User: Which surface of this Sphingobacteriaceae fibronectin type-III domain-containing protein does my 81-residue minibinder cover?

Target: MKRLILLVILSSSLYSCGSAGDDPQTEPVLPPAKATLLTPAMNEACTTGTVISDSESRITLKWTASDHTDGYEVNIKNLATGSTVKQPSIKAELEIALLRNTPYSWFVVSRSLKSTDIAQSDTWKFYNAGSGVQAYAPFPAEAVTPVIGQQVAAGTVKLEWRGGDVDNDITGYDVYFGTSRTPGVLSSNLTTSSVNASTAAKTTYYWKVVSKDSRGNSSDSGVFEFSTN

Starting binder: DEEEIEELINELVDEVDEIFDESDNFDEFAEALKEVLKEYVEDEELLEVLEKVMEEMKEEGYNKEGLYNFIMIVIPEILSQ

Folding the sequences together gives this model.
Amino acid sequence: MKRLILLVILSSSLYSCGSAGDDPQTEPVLPPAKATLLTPAMNEACTTGTVISDSESRITLKWTASDHTDGYEVNIKNLATGSTVKQPSIKAELEIALLRNTPYSWFVVSRSLKSTDIAQSDTWKFYNAGSGVQAYAPFPAEAVTPVIGQQVAAGTVKLEWRGGDVDNDITGYDVYFGTSRTPGVLSSNLTTSSVNASTAAKTTYYWKVVSKDSRGNSSDSGVFEFSTN
Amino acid sequence: DEEEIEELINELVDEVDEIFDESDNFDEFAEALKEVLKEYVEDEELLEVLEKVMEEMKEEGYNKEGLYNFIMIVIPEILSQ
Repeated sequence: MKRLILLVILSSSLYSCGSAGDDPQTEPVLPPAKATLLTPAMNEACTTGTVISDSESRITLKWTASDHTDGYEVNIKNLATGSTVKQPSIKAELEIALLRNTPYSWFVVSRSLKSTDIAQSDTWKFYNAGSGVQAYAPFPAEAVTPVIGQQVAAGTVKLEWRGGDVDNDITGYDVYFGTSRTPGVLSSNLTTSSVNASTAAKTTYYWKVVSKDSRGNSSDSGVFEFSTN
Repeated sequence: DEEEIEELINELVDEVDEIFDESDNFDEFAEALKEVLKEYVEDEELLEVLEKVMEEMKEEGYNKEGLYNFIMIVIPEILSQ
């Protein structure tokens, strides 16, 4: 069975990715189409799939099958730790064991045996539910600008982030900024997702965002870094 | 068992990503990939088939990225029973 399936794949893989245009009988190679994510819904506070243990449940990720695609690569990021996993799938779905009480982001890459082009889906987020009735913390904020490791002109720098909102209940942000990896408070209880910071030339800066909700939960983005010219 | 296969897939994907990033061309990636696959595939006949496919892909003009697409698509089949 396994070897027969591999032989069928081998006969498909003999199609050349780069032969388009040299042979009048060779059809043009079309790139794979972008997948559209289906479940878990964007920003869903996902209930458990199938509970495996106190710490894990099995979640089914689903997306639309895309044209000109021979396989998918599911990219899953634990938003609490920053850890990532890639899982290949030849179907438009994947079952995977994930940590409970944990926020995740995910996207799908479409791949082809006939083309070196790829297509990447949108990135969606969900919260893998755990036990109990506690409200989920906000998704950790993500830096928008400066991007991590960016060099920017000195002076007034706009710090901009994107907050995650499971229940539309983020009430504010605390922003930390400085030259220490444990930066001090720049602004508290912001209702906007940006703030200006003053910078000196040729300096490395660290900043982070703490998202707060109406129930007293919070999430820490982790520390972002940029430097000035 | 399913979790063990998932872990093996993750480990192989991580090693493939590492050698892909370290290699400059098809030949370097293919040689490194052959060595990595020996760690995960006990069936010598399957290894020989995979090596033949890689040589045919080279002859057909695939680049490093084409080989990466191939291996990423077939990993689940290689590691499943």

Model: It covers the target's strands around Arg58, Glu73 and Lys86 to Pro88, the loop following Arg111, and the largely hydrophobic N-terminal helix. The binder's helix 1 lies on the strands, helix 3 meets the target helix, and helix 4 reaches all three regions. Every structure and outcome here is computed, not measured in a lab.

User: Could L46K with E60D weaken the interaction?

Model: Yes, the pair is predicted to weaken it greatly. In helix 3, Leu46 only grazes the target's Lys2 and Leu6, and Glu60 its Ser16. The mutant cannot be placed reliably, and those light contacts don't explain why.

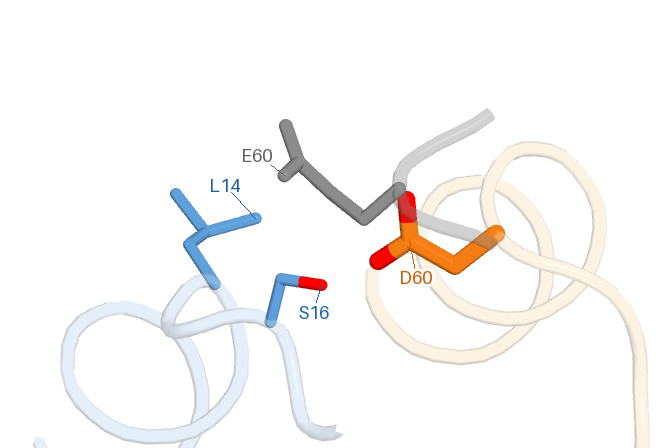
E60D overlaid on the earlier pose near target Leu14 and Ser16, with the old side chain gray, the new orange and target residues blue. In every panel, a dashed line is a polar contact in that particular model; the text follows the consensus of the predictions, so the two can differ.

User: Briefly, what is the expected effect of V49E?

Model: It should enhance binding, and this design becomes the current lead. Val49 in helix 3 brushes target Leu6 and Leu10, while Glu49 brushes only Leu6. Glutamate may suit a partly exposed position, though the contacts offer no clear explanation.

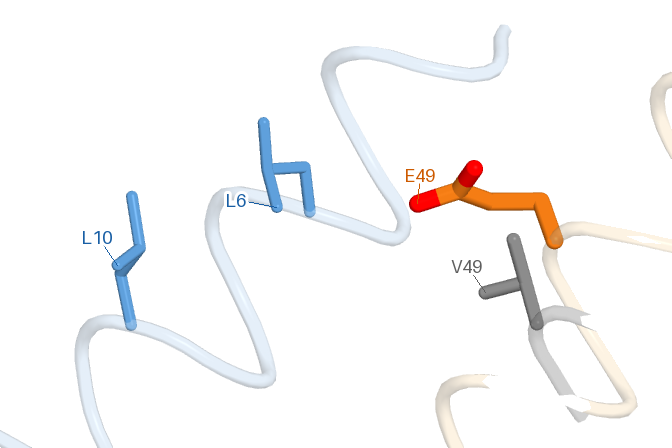
V49E beside target Leu6 and Leu10.

User: True or false: with N69W and I73Q, the design binds less well than the current lead.

Model: True, far less well in the prediction, with no dependable pose. In helix 4, Asn69 hydrogen-bonds to target Arg111 and the backbone of Ser112 and Ser115, while Ile73 rests against target Asp70, Gly71, Arg111 and Leu113. A bulky ring and a polar amide probably disrupt that fit, but either could be responsible.

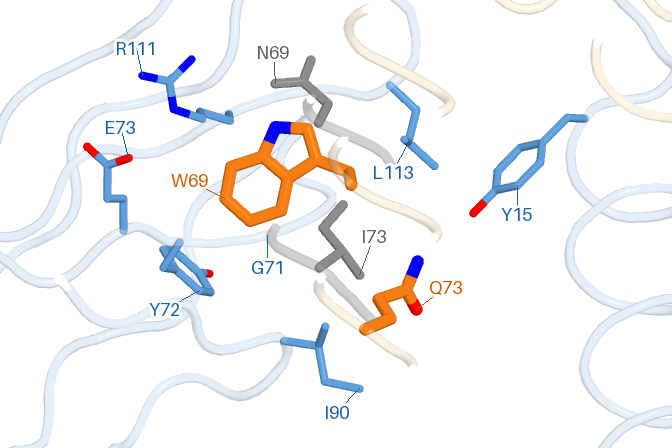
N69W and I73Q among target Gly71, Glu73, Arg111 and Leu113.

User: I'm worried E2K with Y62K might wreck binding. Should I be?

Model: No, predicted binding improves, and both join the current lead. In helix 1, Glu2 pairs with target Arg58 but sits near the like-charged Glu95; Lys2 reverses that arrangement, bridging to Glu95. In the binder's loop, Tyr62 skims target Leu113, and Lys62 skims Lys114 too. Binder Leu46, Asn69 and Phe70 also gain packing. Neither mutation can claim the credit alone.

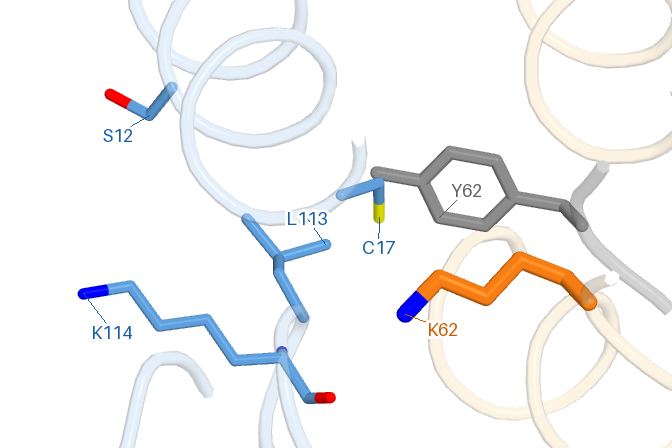
Y62K near target Leu113 and Lys114.

User: I need a binder at least as good as the current lead. Does E49K with I75D clear that bar?

Model: No, it is predicted to fall far short, with no reliable placement. Glu49 only grazes target Leu7 and Leu10, whereas Ile75 in helix 4 sits against target Pro88. Burying aspartate against proline is plausibly costly, though the charge reversal may contribute.

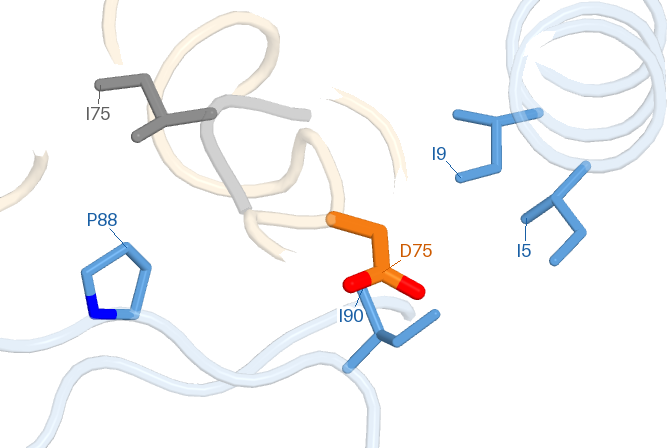
I75D overlaid on the earlier pose near target Ile5, Ile9, Pro88 and Ile90.

User: Quick check on E56R: gain, loss or wash?

Model: A large predicted loss. Glu56 in helix 3 lies against target Leu14, while Arg56 forms a salt bridge with target Asp70 in a different pose. The new pairing may draw the binder away from a better overall fit.

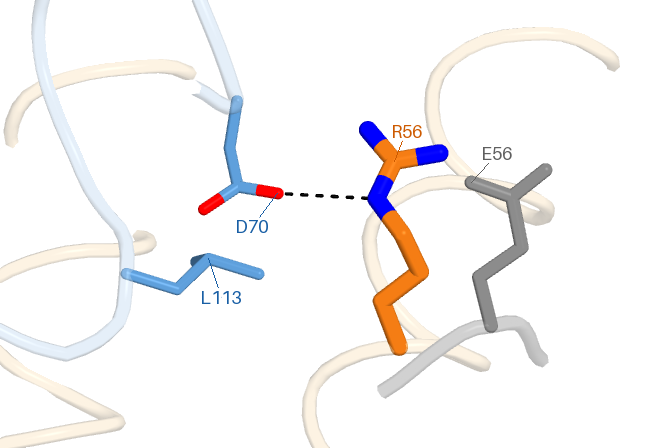
E56R near target Asp70 and Leu113, with the old binder overlaid on the new pose.

User: Could N10Q with M72W weaken the interaction?

Model: Unlikely; predicted binding stays similar, so neither is kept. In helix 1, Gln10 retains Asn10's contact with target Val85 and adds a hydrogen bond to the Lys86 backbone. In helix 4, Met72 meets target Glu73, while Trp72 also covers Lys86, Gln87, Pro88 and Arg111. Losses at binder Tyr68, Asn69 and Ile73 may offset these gains.

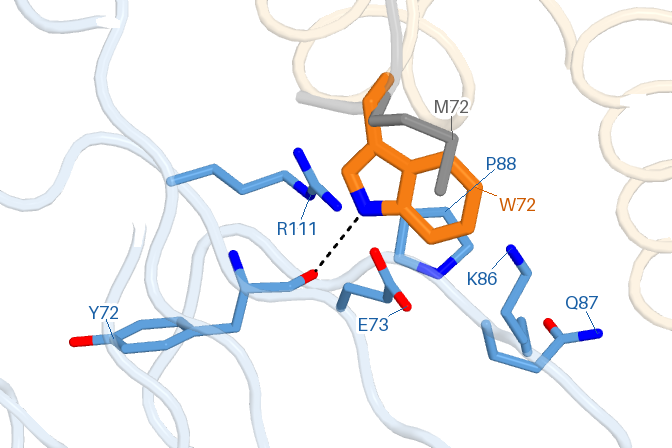
M72W among target Glu73, Lys86, Gln87, Pro88 and Arg111.

User: What effect should I expect from D17Y with E60H?

Model: Binding is expected to diminish sharply. Asp17 in helix 1 forms a salt bridge with target Lys86, while Tyr17 finds no stable partner. Binder position 60 leaves target Cys17 for Lys114 and Thr116. The pose shifts, and binder Lys2 and Glu3 lose their salt bridges, which the new contacts apparently cannot repay.

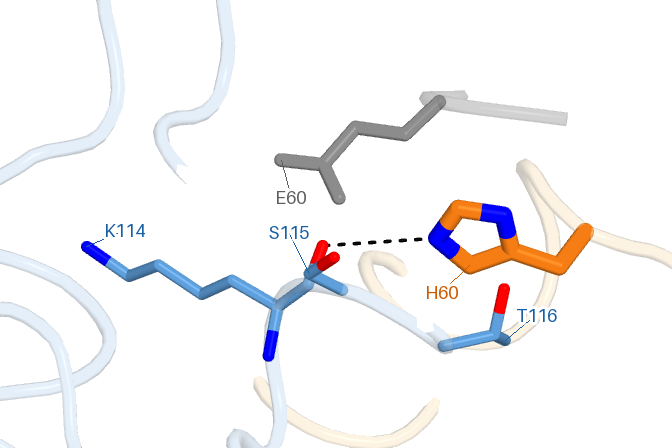
E60H near target Lys114 to Thr116, with the old binder overlaid on the new pose.

User: True or false: V13T with N63I binds less well than the current lead.

Model: True, by a wide predicted margin. Val13 in helix 1 nestles against target Lys86 and Pro88, but the more polar threonine only brushes Lys86. In the binder's loop, Ile63 loses Asn63's faint contact with target Thr116. The binder shifts and its Lys2 and Glu6 lose salt bridges, suggesting that helix 1 is loosened.

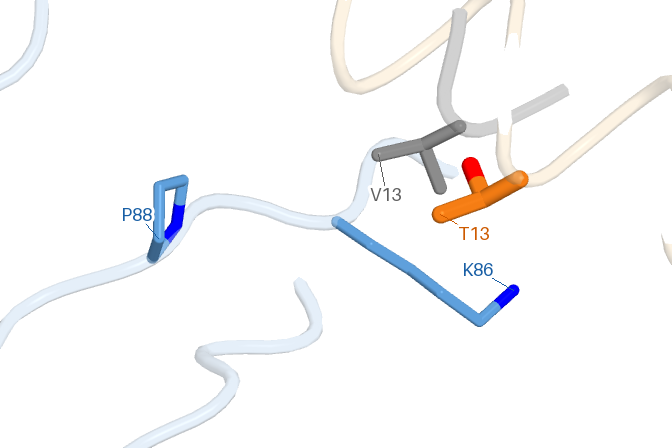
V13T beside target Lys86 and Pro88.

User: Should I worry about E56Q with I78V?

Model: No, modelled binding is about the same, and the current lead stays. Gln56 lies against target Leu14 as glutamate does, so a negative charge seems dispensable there. In helix 4, Val78 makes firmer contact with target Leu6 than Ile78, without evident benefit.

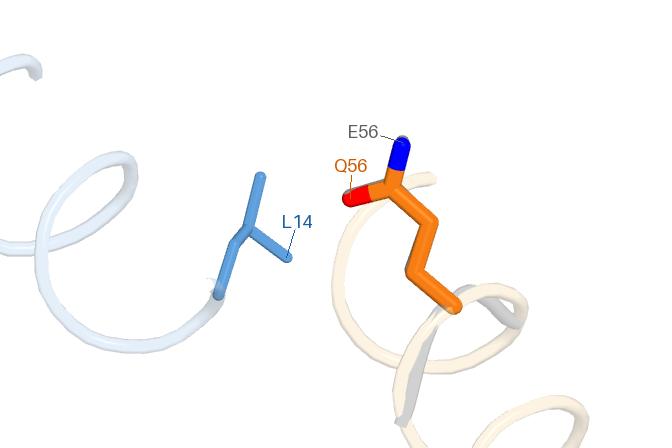
E56Q beside target Leu14.

User: Does Y68H with M72W at least match the current lead?

Model: Yes, it is predicted to surpass it, and both mutations carry forward. In helix 4, Tyr68 hydrogen-bonds to target Lys86 and leans on Arg111; His68 hydrogen-bonds to Arg111 instead. Trp72 again extends from target Glu73 across Lys86 to Pro88 and Arg111. Since tryptophan brings no net gain alongside N10Q, the smaller histidine may accommodate it better, but neither mutation is tested alone.

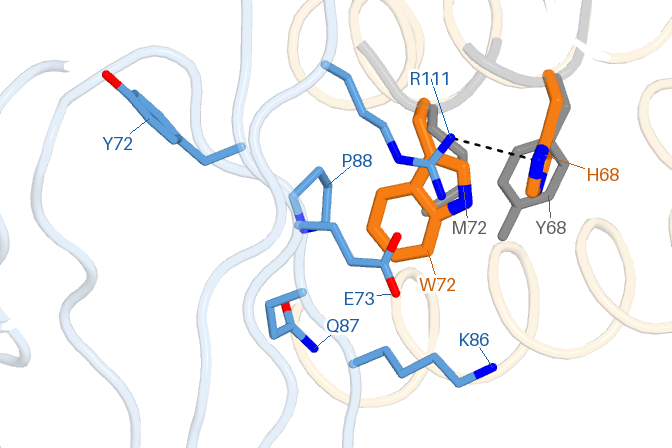
Y68H and M72W among target Glu73, Lys86, Pro88 and Arg111.

User: Is Q81F a gain, a loss or a wash?

Model: A predicted wash, so it is not kept. The binder's terminal Gln81 skims target Met1 and Lys2, and Phe81 only Lys2. The ring seems to find little to bury itself against.

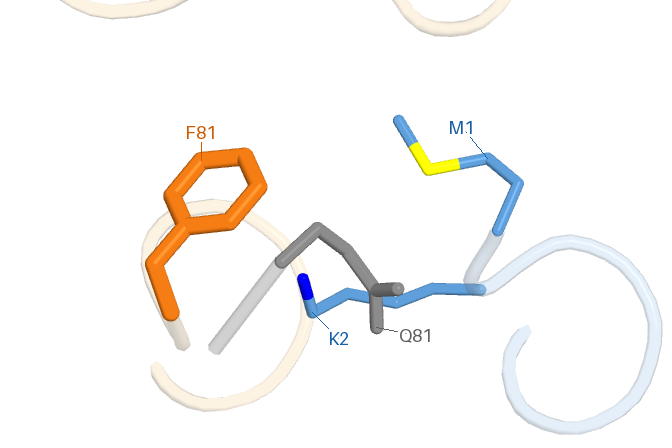
Q81F near target Met1 and Lys2.

User: Could L50K with E77I weaken the interaction?

Model: Yes, it is expected to weaken it severely. Neither leucine nor lysine at position 50 in helix 3 holds a target contact, though lysine might disturb the binder's own packing. In helix 4, position 77 trades target Ile5 for Ile90. The pose shifts, and binder Glu6 loses its salt bridge to target Arg58.

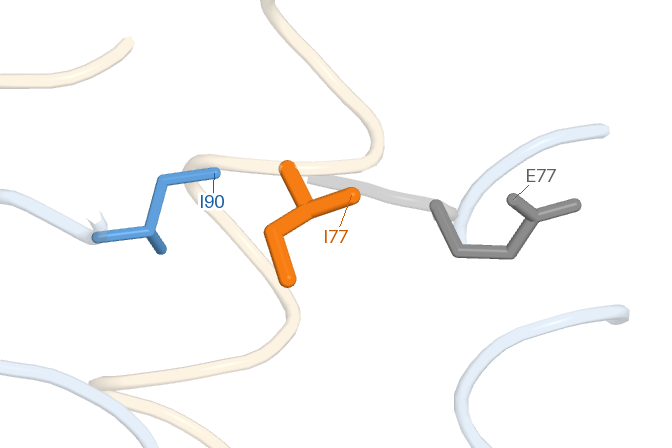
E77I near target Ile90, with the old binder overlaid on the new pose.

User: In short, what should P76Y do to binding?

Model: It is expected to diminish it greatly. Pro76 in helix 4 fits against target Pro88, whereas tyrosine reaches to Gly71 and Arg111. Binder His68 loses its hydrogen bond to that arginine, and Glu6 its bond to the target's Ala97 backbone. The large ring probably crowds a spot suited to a compact residue.

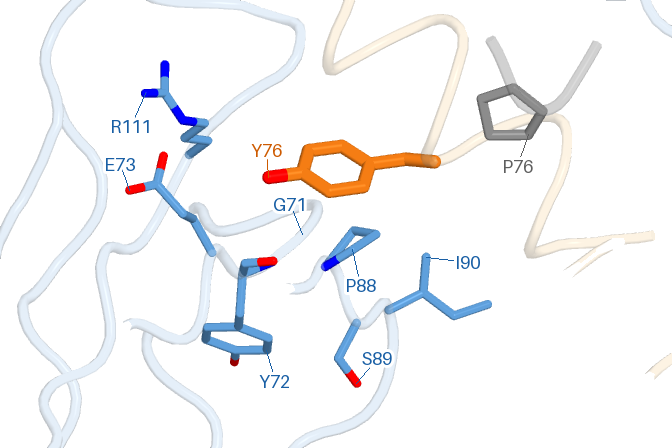
P76Y near target Gly71, Pro88 and Arg111, with the old binder overlaid on the new pose.

User: True or false: E49I binds less well than the current lead.

Model: True, predicted binding is much poorer. In the current lead, Glu49 forms a salt bridge with target Arg3. Isoleucine cannot, and settles on target Leu10 as the pose shifts and helix 1 loses contacts with target Arg58. Together with V49E, this suggests that an acid suits the position better than a hydrophobic side chain.

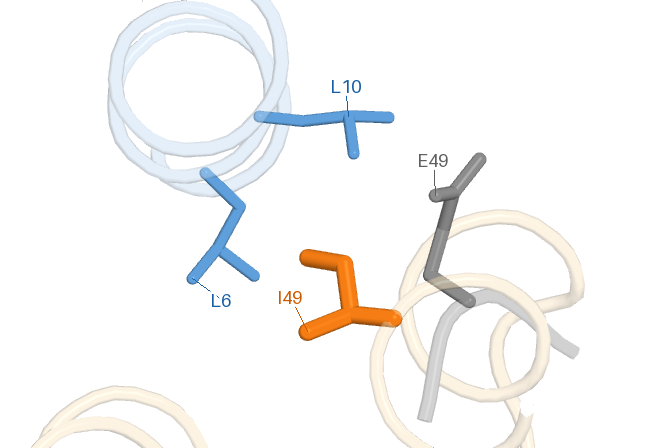
E49I near target Leu6 and Leu10, with the old binder overlaid on the new pose.

User: I'm worried about D43N with H68Y. Should I be?

Model: Yes, binding is predicted to worsen. In a binder loop, neutral Asn43 gives up Asp43's salt bridge with target Lys2. Tyr68 touches target Arg111 without histidine's hydrogen bond, and binder Ile73 loses some packing. Either mutation could account for the decline.

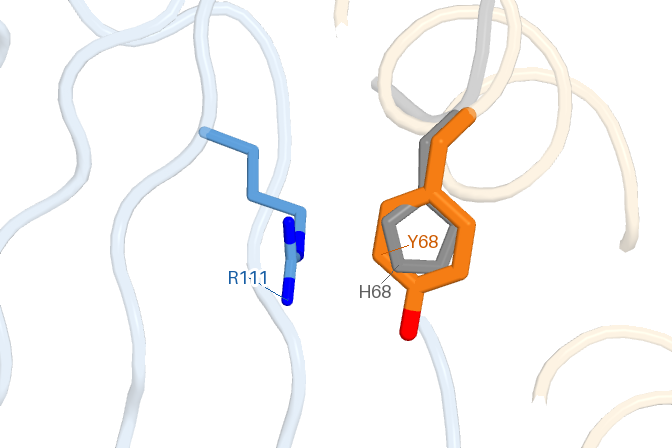
H68Y beside target Arg111.

User: Does E60L clear the bar set by the current lead?

Model: No, it falls far short in the prediction. Glu60 lies against target Leu14 and Cys17, while leucine moves onto the target loop from Leu113 to Thr116. The binder shifts, and its Lys2 and Glu3 lose contacts with target Arg58. As in the His60 design, engaging that loop seems to come at helix 1's expense.

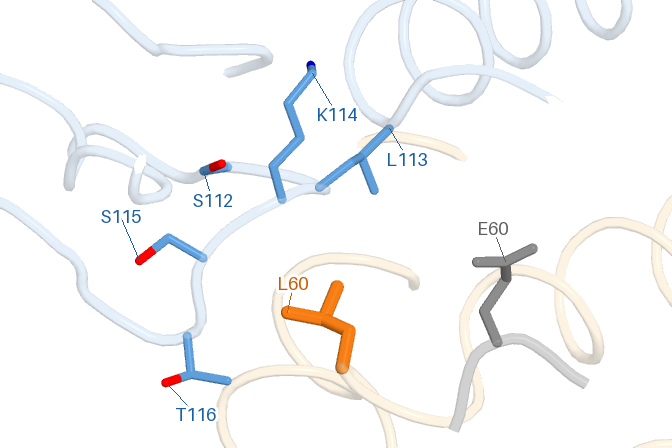
E60L near target Ser112 to Thr116, with the old binder overlaid on the new pose.

User: Which design is best overall?

Model: The one carrying E2K, V49E, Y62K, Y68H and M72W. It is predicted to be far better than the start, with a confidently modelled interface.

Final binder: DKEEIEELINELVDEVDEIFDESDNFDEFAEALKEVLKEYVEDEELLEELEKVMEEMKEEGKNKEGLHNFIWIVIPEILSQ

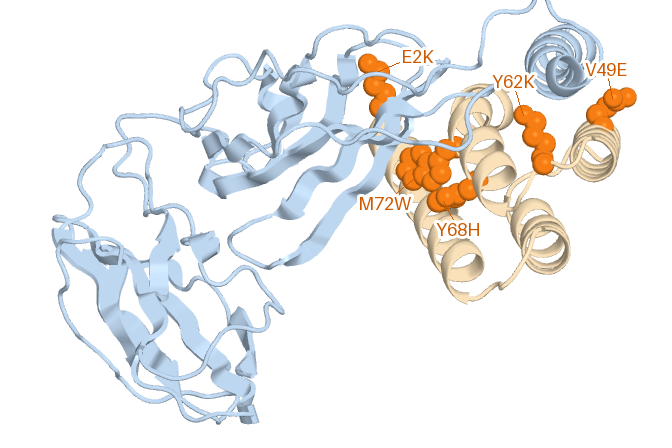
The final complex, with the target pale blue, the binder pale orange and the mutated side chains as orange spheres.

User: What does this target want from a binder?

Model: The predictions favor acids facing its basic residues: binder Glu3 and Glu6 at Arg58, Asp14 and Asp17 at Lys86, Asp43 at Lys2, and Glu49 at Arg3. The binder's own Lys2 pairs with target Glu95.

Around target Lys86 to Pro88, they favor nonpolar packing from binder Ile9, Val13, Ile75 and a compact Pro76. Around target Arg111 and its loop, they favor hydrogen bonds from binder His68 and Asn69, together with a broad Trp72 and hydrophobic Phe70 and Ile73.

On the binder, they argue against isoleucine at 49, arginine at 56, leucine at 60 and tyrosine at 76, and, less certainly because those mutations come in pairs, against polar replacements at 13, 73 or 75. New local contacts are not expected to help when they pull helix 1 away from target Arg58.